The target is a bacterial single-stranded DNA-binding protein, which coats exposed DNA during replication and repair. The binding site spans a set of beta strands and the loops between them, offering a mixture of nonpolar, acidic and basic side chains.

Target sequence: MMGVNKVILIGNLGRDPEMRYTPDRVAVCNFSLATGERRKDPSGNWVDHTEWHRIVTFNKTAEFCNSYLKKGRQVYVEGKIRTNKWQDKEGRDRYTTEIVANTIQFVGTKETANAATDAPVQTQAAAGNEVLESLQSADSLEEPSPVETSFDEDDIPF

Starting binder, a helical minibinder of 73 residues: DFYREAMAYYSAWMILSELGPEDPREKAMEEELLDAARSPAEFRRVIEKWRRTFPEYARFLDQLWSQYASFFQ

The predicted pose of the binder on its target:
């Protein structure tokens, strides 16, 4: 068929994953993932916005998620998006959008390297600029970690 | 295919999670339906059983069936 259905996310888990096995012993795991951005509101002020995503995965990837991911963990996700329409008990239309993930990898450094994916994330940077940032004793600075994101389960809309 | 059945299971799991955890009838319904979810024929039979047993859930069960069955068209 024509078209591309591809989703790529980097974000943080909103709660621990949930996993079940189907009667045919297929592992099914789901979790919520937060991605953040800054937006300008109509008044011109910058505000933070968090988008929440439903992630589902299967088989070995599901077992990996259930065994190694926890609330707050940062992951890279690739998959495809799908939306289901159904009616709830009151007869109202509901639309559920989810990402069926085929790739999930750690991002960042929590150093239990045995489950670690590849080395620390390489980032595509403009060639040649990195030297400037490490000029002085950049190592004596705390690593330039972004603000750690943490979420209450009450912040998850689903 | 292989993911079709797992997706159908997941869909049912998510919809059934709207049932209250404290009602013994709803717990029994959820457990039996999830156990039946590997086969459309078995899932349909269990849907019809509960639909007759608890008519107040008929609309919910019809929607659950519709979502589940869509993976087996």
């Amino acid at each position: 068929m024509m078209g591309v259905n591809k989703v790529i996310l980097i974000g943080n888990l909103g709660r621990d994953p949930e996993m079940r096995y189907t009667p045919d012993r297929v592992a099914v795991c789901n979790f919520s993932l937060a991605t953040g951005e800054r937006r300008k509101d109509p008044s011109g002020n910058w505000v933070d916005h968090t988008e929440w995503h439903r992630i589902v995965t299967f088989n070995k990837t599901a077992e990996f998620c259930n065994s190694y991911l926890k609330k707050g963990r940062q992951v890279y996700v690739e998959g495809k998006i799908r939306t289901n329409k159904w009616q709830d008990k009151e007869g109202r239309d509901r639309y559920t959008t989810e990402i069926v993930a085929n790739t999930i990898q750690f991002v960042g450094t929590k150093e239990t390297a045995n489950a670690a994916t590849d080395a620390p994330v390489q980032t595509q940077a403009a060639a040649g600029n990195e030297v400037l940032e490490s000029l002085q004793s950049a190592d004596s600075l705390e690593e330039p970690s972004p603000v750690e994101t943490s979420f209450d389960e009450d912040d998850i809309p689903f | 295919d292989f993911y079709r059945e797992a997706m159908a299971y997941y869909s049912a799991w998510m919809i059934l999670s709207e049932l209250g955890p404290e009602d013994p009838r709803e717990k029994a319904m959820e457990e039996e339906l999830l156990d039946a979810a590997r086969s459309p024929a078995e899932f349909r039979r269990v849907i019809e059983k509960w639909r007759r047993t608890f008519p107040e859930y008929a609309r919910f069960l019809d929607q659950l069936w519709s979502q589940y069955a869509s993976f087996f068209q």

All structures and binding outcomes here come from computation, not experiment. Each variant is built on the current lead, the best design so far, and compared with it. Changes always refer to binder residues.

The first variant is W13Y+E30Q. W13, in helix 1, lies against the target's E18, M19, R20 and V28, while E30, in helix 2, forms a salt bridge with R20. Predicted binding is sharply reduced. Y13 hydrogen-bonds to the target's E18 and still touches R20, but leaves M19 and V28, and Q30 finds no steady partner. The smaller ring, the lost charge or both could be responsible.

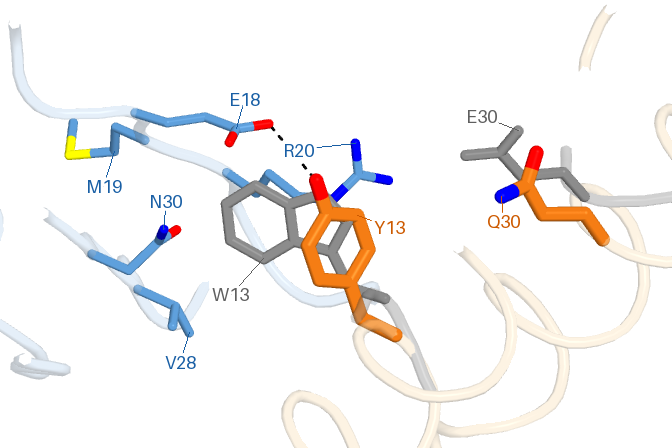
W13Y+E30Q near target E18, M19, R20, V28 and N30, with old side chains gray, new ones orange and target residues blue. Here and below, any dashes link polar atoms that lie close in one sampled model; some don't hold up in repeat predictions, and the text doesn't count them.

A6L+Y9H alters helix 1, where A6 sits against the target's V26 and F58, and Y9 against R20, T22 and P23. The result is a large reduction in predicted binding, with no reliable placement of the binder. Leucine may crowd a space suited to alanine, though histidine also offers less surface than tyrosine.

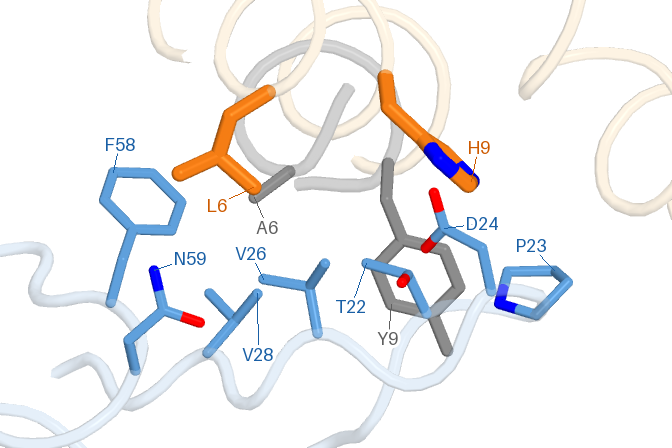
Y9H+A6L with target T22, P23, D24, V26, V28, F58 and N59.

Next comes Y10H+F71L. Y10, in helix 1, touches the target's V28, N30, V56 and E98, and F71, in helix 4, rests on R82. Predicted binding is much reduced. H10 keeps both valines and hydrogen-bonds to E98, but loses N30, while L71 only grazes R82. The salt bridge from binder E30 also disappears, so no single loss can be blamed.

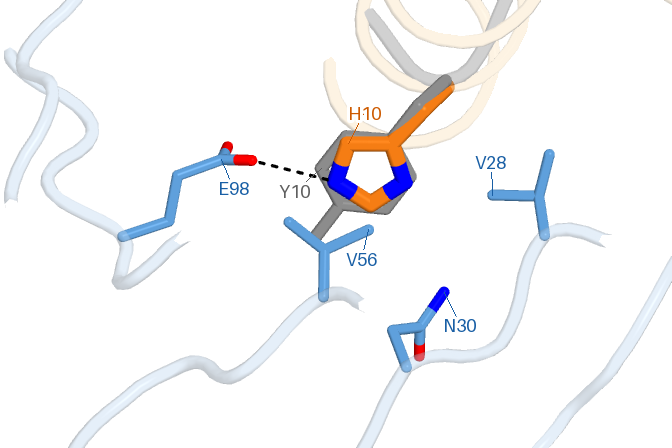
Y10H with target V28, N30, V56 and E98.

In A6L+Q67Y, the alanine facing the target's V26 and F58 changes along with Q67 of helix 4, which touches W86 and hydrogen-bonds to the K85 backbone. Predicted binding is greatly reduced, and the model settles on no dependable arrangement. Both variants containing L6 behave this way, suggesting limited room there, although neither tests it alone.

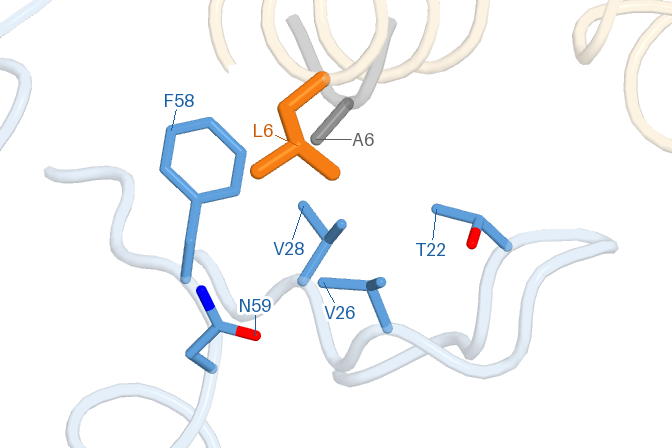
A6L with target T22, V26, V28, F58 and N59.

F2Y+W13F swaps aromatic residues. F2, in the binder's opening loop, contacts the target's V26 and N59, and W13 covers E18, M19, R20 and V28. A steep reduction in predicted binding follows, leaving the binder's position uncertain. With the W13Y variant, this hints that tryptophan's broad double ring matters, but each substitution comes with a second change.

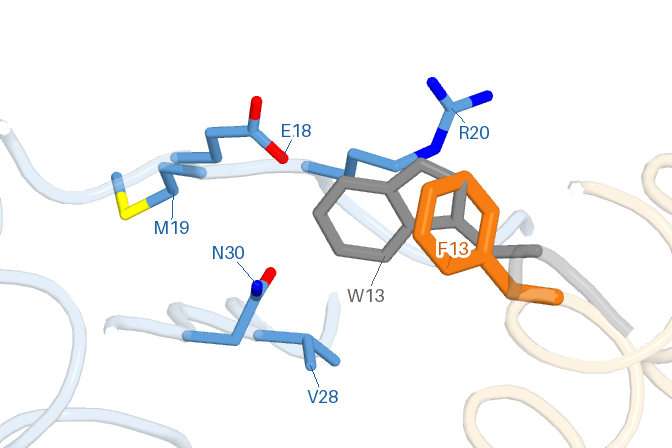
W13F with target E18, M19, R20, V28 and N30.

F2Y+L34N changes the same neighbor of the target's V26 and N59, plus L34 of helix 2, which only brushes R20 and P23. Predicted binding is strongly reduced. Y2 retains V26 but not N59. N34 hydrogen-bonds to R20, while binder E30 loses its salt bridge to that arginine. A new hydrogen bond evidently need not repay what is lost around it.

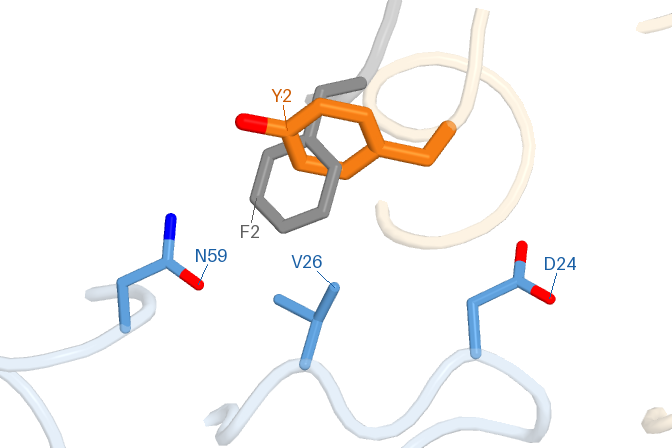
F2Y with target D24, V26 and N59.

Y9W+Q67V acts on helices 1 and 4. Y9 lies on the target's R20, T22 and P23, and Q67 contacts W86 and the K85 backbone. Predicted binding is improved, making this the current lead. W9 keeps the tyrosine's partners and reaches V28 too, while V67 trades the glutamine's contacts for packing against N84. Wider nonpolar coverage by the larger ring is a plausible reason, but valine may contribute as well.

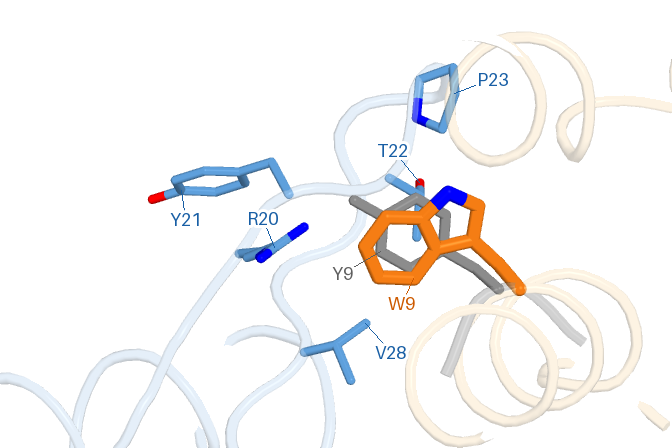
Y9W with target R20, Y21, T22, P23 and V28.

I15G+E18N replaces two helix 1 residues that both lean on the target's W86. This leaves predicted binding greatly reduced, without a trustworthy model of the complex. Glycine has no side chain to cover the tryptophan and tends to destabilize helices, and asparagine is shorter than glutamate. Either change could undermine this patch.

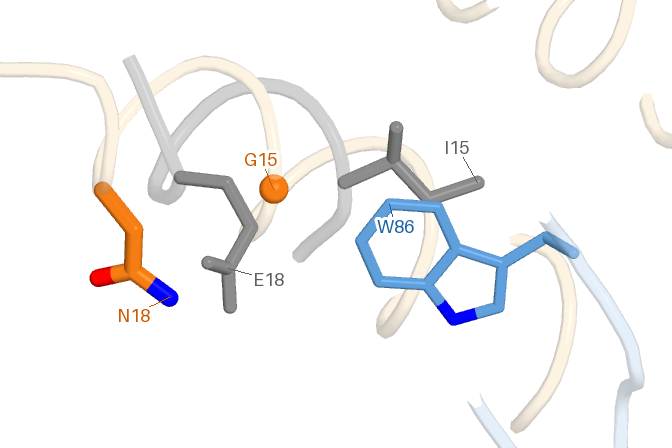
E18N+I15G near target W86, with the variant laid onto the earlier design's pose.

Y10W is a single change to the tyrosine touching the target's V28, N30, V56 and E98. Predicted binding is essentially unchanged, so the current lead stays. W10 adds R20 and F58 and hydrogen-bonds to E98. However, binder W13 loses the target's E18, and binder Q63 loses its hydrogen bond to the Q87 backbone. Local gains may be canceled by shifts elsewhere.

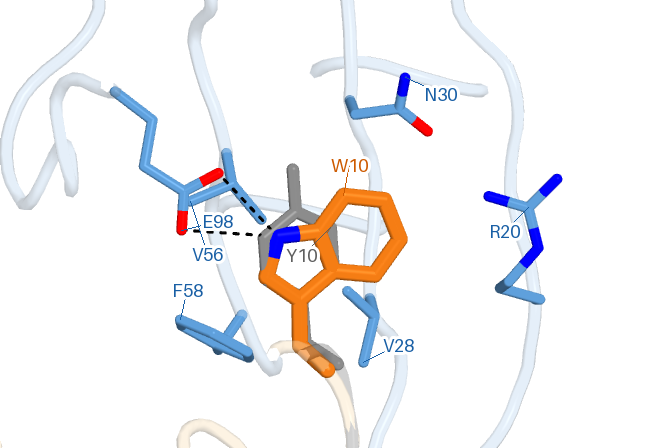
Y10W with target R20, V28, N30, V56, F58 and E98.

L19M+R38L changes L19 of helix 1, in faint contact with the target's K89, and R38 of helix 2, which rests on P23. Predicted binding is reduced. M19 merely skims W86, L38 spreads over T22, P23 and D24, and binder E18 gains a salt bridge with R54. The hydrogen bond from binder Q63 is lost, and an uncharged leucine may suit the acidic D24 less well than arginine does.

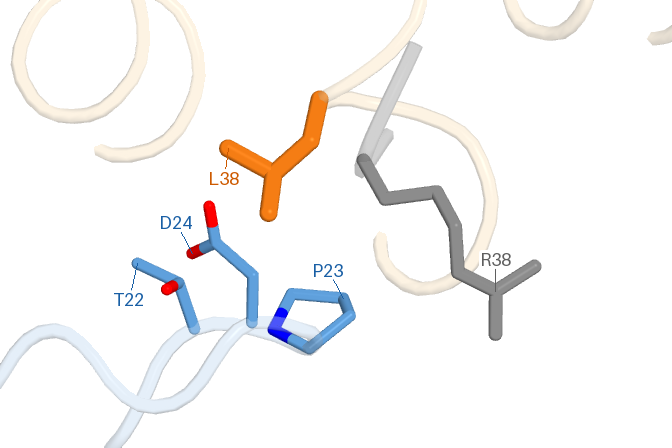
R38L with target T22, P23 and D24.

In Y3Q+Q63S, the helix 1 tyrosine being replaced touches the target's F58 and hydrogen-bonds to N59. The helix 4 glutamine lies against Q87 and hydrogen-bonds to its backbone. The pair gives improved predicted binding and becomes the current lead. Q3 keeps F58, while S63 preserves the Q87 interactions and adds W86. Binder F2 gains N59, and binder R59 reaches G91. Smaller side chains may let the helices settle closer, though the two contributions cannot be separated.

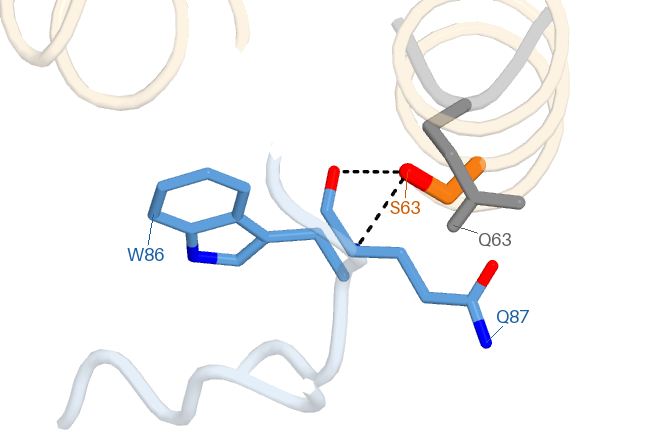
Q63S with target W86 and Q87.

S66R alters a helix 4 serine with no steady target partner. Predicted binding is about the same, and the change is not kept. The arginine finds no lasting partner either, so its charge probably has little to act on.

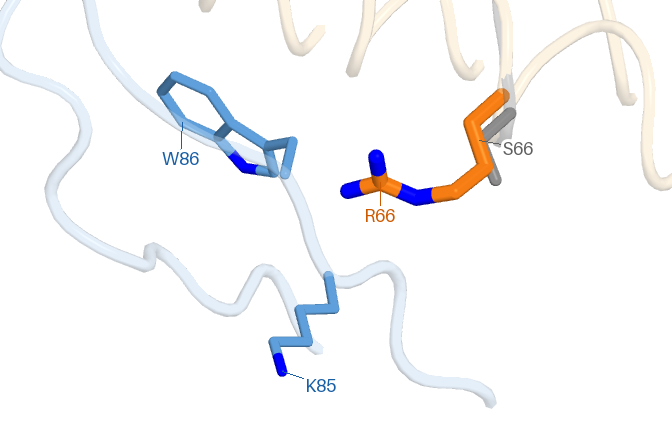
S66R with target K85 and W86.

R38K+F71L changes the residues resting on the target's P23 and R82, respectively. Predicted binding holds roughly level, and the current lead stands. K38 and L71 each retain the same partner, and lysine preserves the positive charge. The tolerance of L71 here points toward H10 as the problem in Y10H+F71L, although the surrounding design now differs.

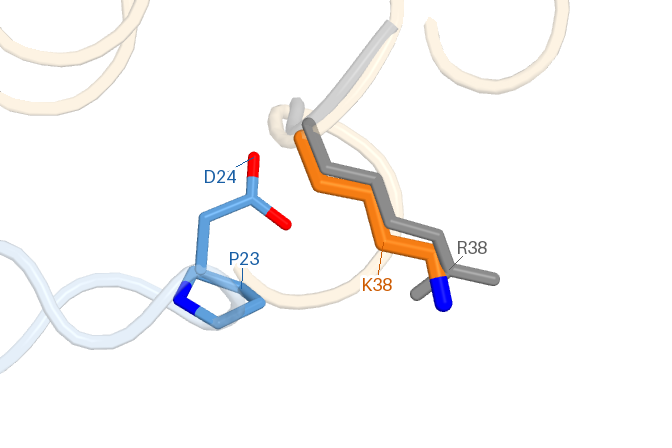
R38K with target P23 and D24.

M7E replaces a helix 1 methionine that lies against the target's F58 and V100. With this change alone, predicted binding is improved, and the variant takes over as current lead. E7 keeps both contacts and adds a salt bridge to K80, while binder S11 gains a hydrogen bond to E98. Glutamate likely works because its carbon stem still meets the nonpolar patch while its charged tip reaches a basic neighbor.

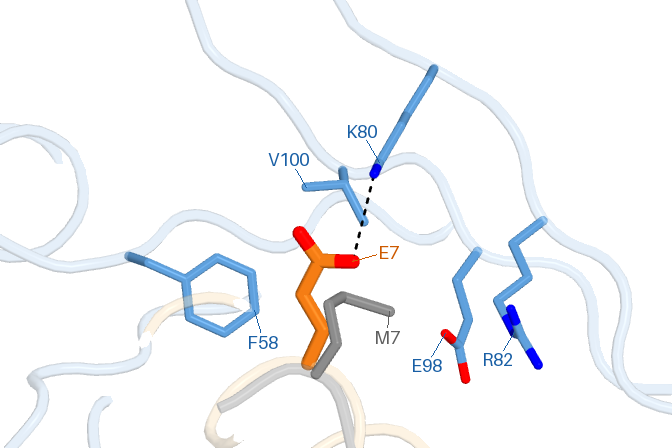
M7E with target F58, K80, R82, E98 and V100.

Y10Q+E18D changes Y10, now against the target's N30, V56, F58 and E98, and binder E18, which touches W86. Predicted binding is effectively unchanged, and neither change is adopted. Q10 contacts V28, V56 and F58 and hydrogen-bonds to R82 and E98. D18 keeps W86, forms a salt bridge with R54 and hydrogen-bonds to T96 and, through the backbone, R94. Binder E7 switches from K80 to R82 and loses V100. Such losses, and the cost of stripping water from polar groups, may offset the new bonds.

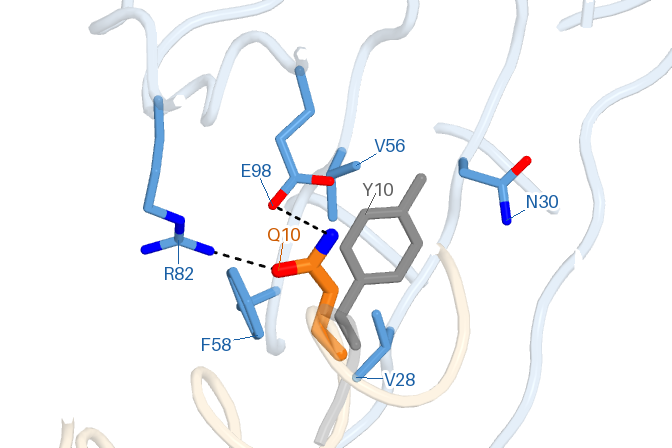
Y10Q with target V28, N30, V56, F58, R82 and E98.

E56Q removes the charge from a helix 4 residue that scarcely meets the target's K89. There is no appreciable change in predicted binding, so the current lead remains. Q56 is just as peripheral, suggesting that the charge contributes little.

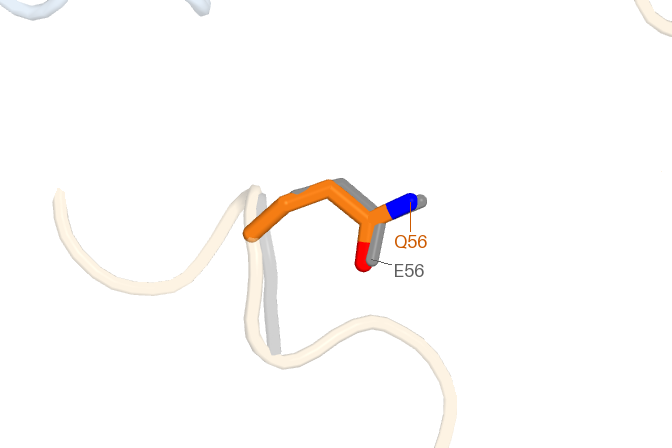
E56Q, with no target residue close enough to be drawn.

The best design overall carries Y3Q+M7E+Y9W+Q63S+Q67V. Its predicted binding is greatly improved over the start, and its interface is modelled with confidence.

Final sequence: DFQREAEAWYSAWMILSELGPEDPREKAMEEELLDAARSPAEFRRVIEKWRRTFPEYARFLDSLWSVYASFFQ

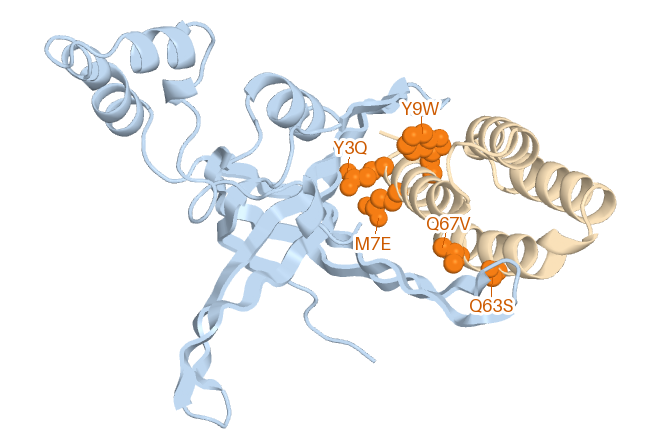
The final complex, with the target pale blue, the binder pale orange and side chains that differ from the start as orange spheres.

The predictions favor a binder whose first helix fits closely along the target's strands. Tryptophans at binder positions 9 and 13 cover the region around the target's R20, and a small alanine at 6 fits against V26 and F58. Glutamate at 7 has the clearest individual support, combining packing on F58 and V100 with a salt bridge to K80. Position 10 accepts tyrosine or tryptophan, and glutamine when paired with E18D, so an aromatic ring is not strictly required.

Around the target's W86, the predictions favor isoleucine at binder position 15, an acidic residue at 18 and a compact serine at 63, with valine at 67 against N84. Phenylalanine at 2, glutamine at 3, a basic side chain at 38 and phenylalanine or leucine at 71 suit the edges. Bulk at 6, smaller rings at 13, tyrosine at 2, histidine at 10 and glycine at 15 are best avoided, though that evidence comes from paired changes. Altering charge at the peripheral positions 56 and 66 brings no predicted gain, and extra polar bonds appear to offer little when they displace existing contacts.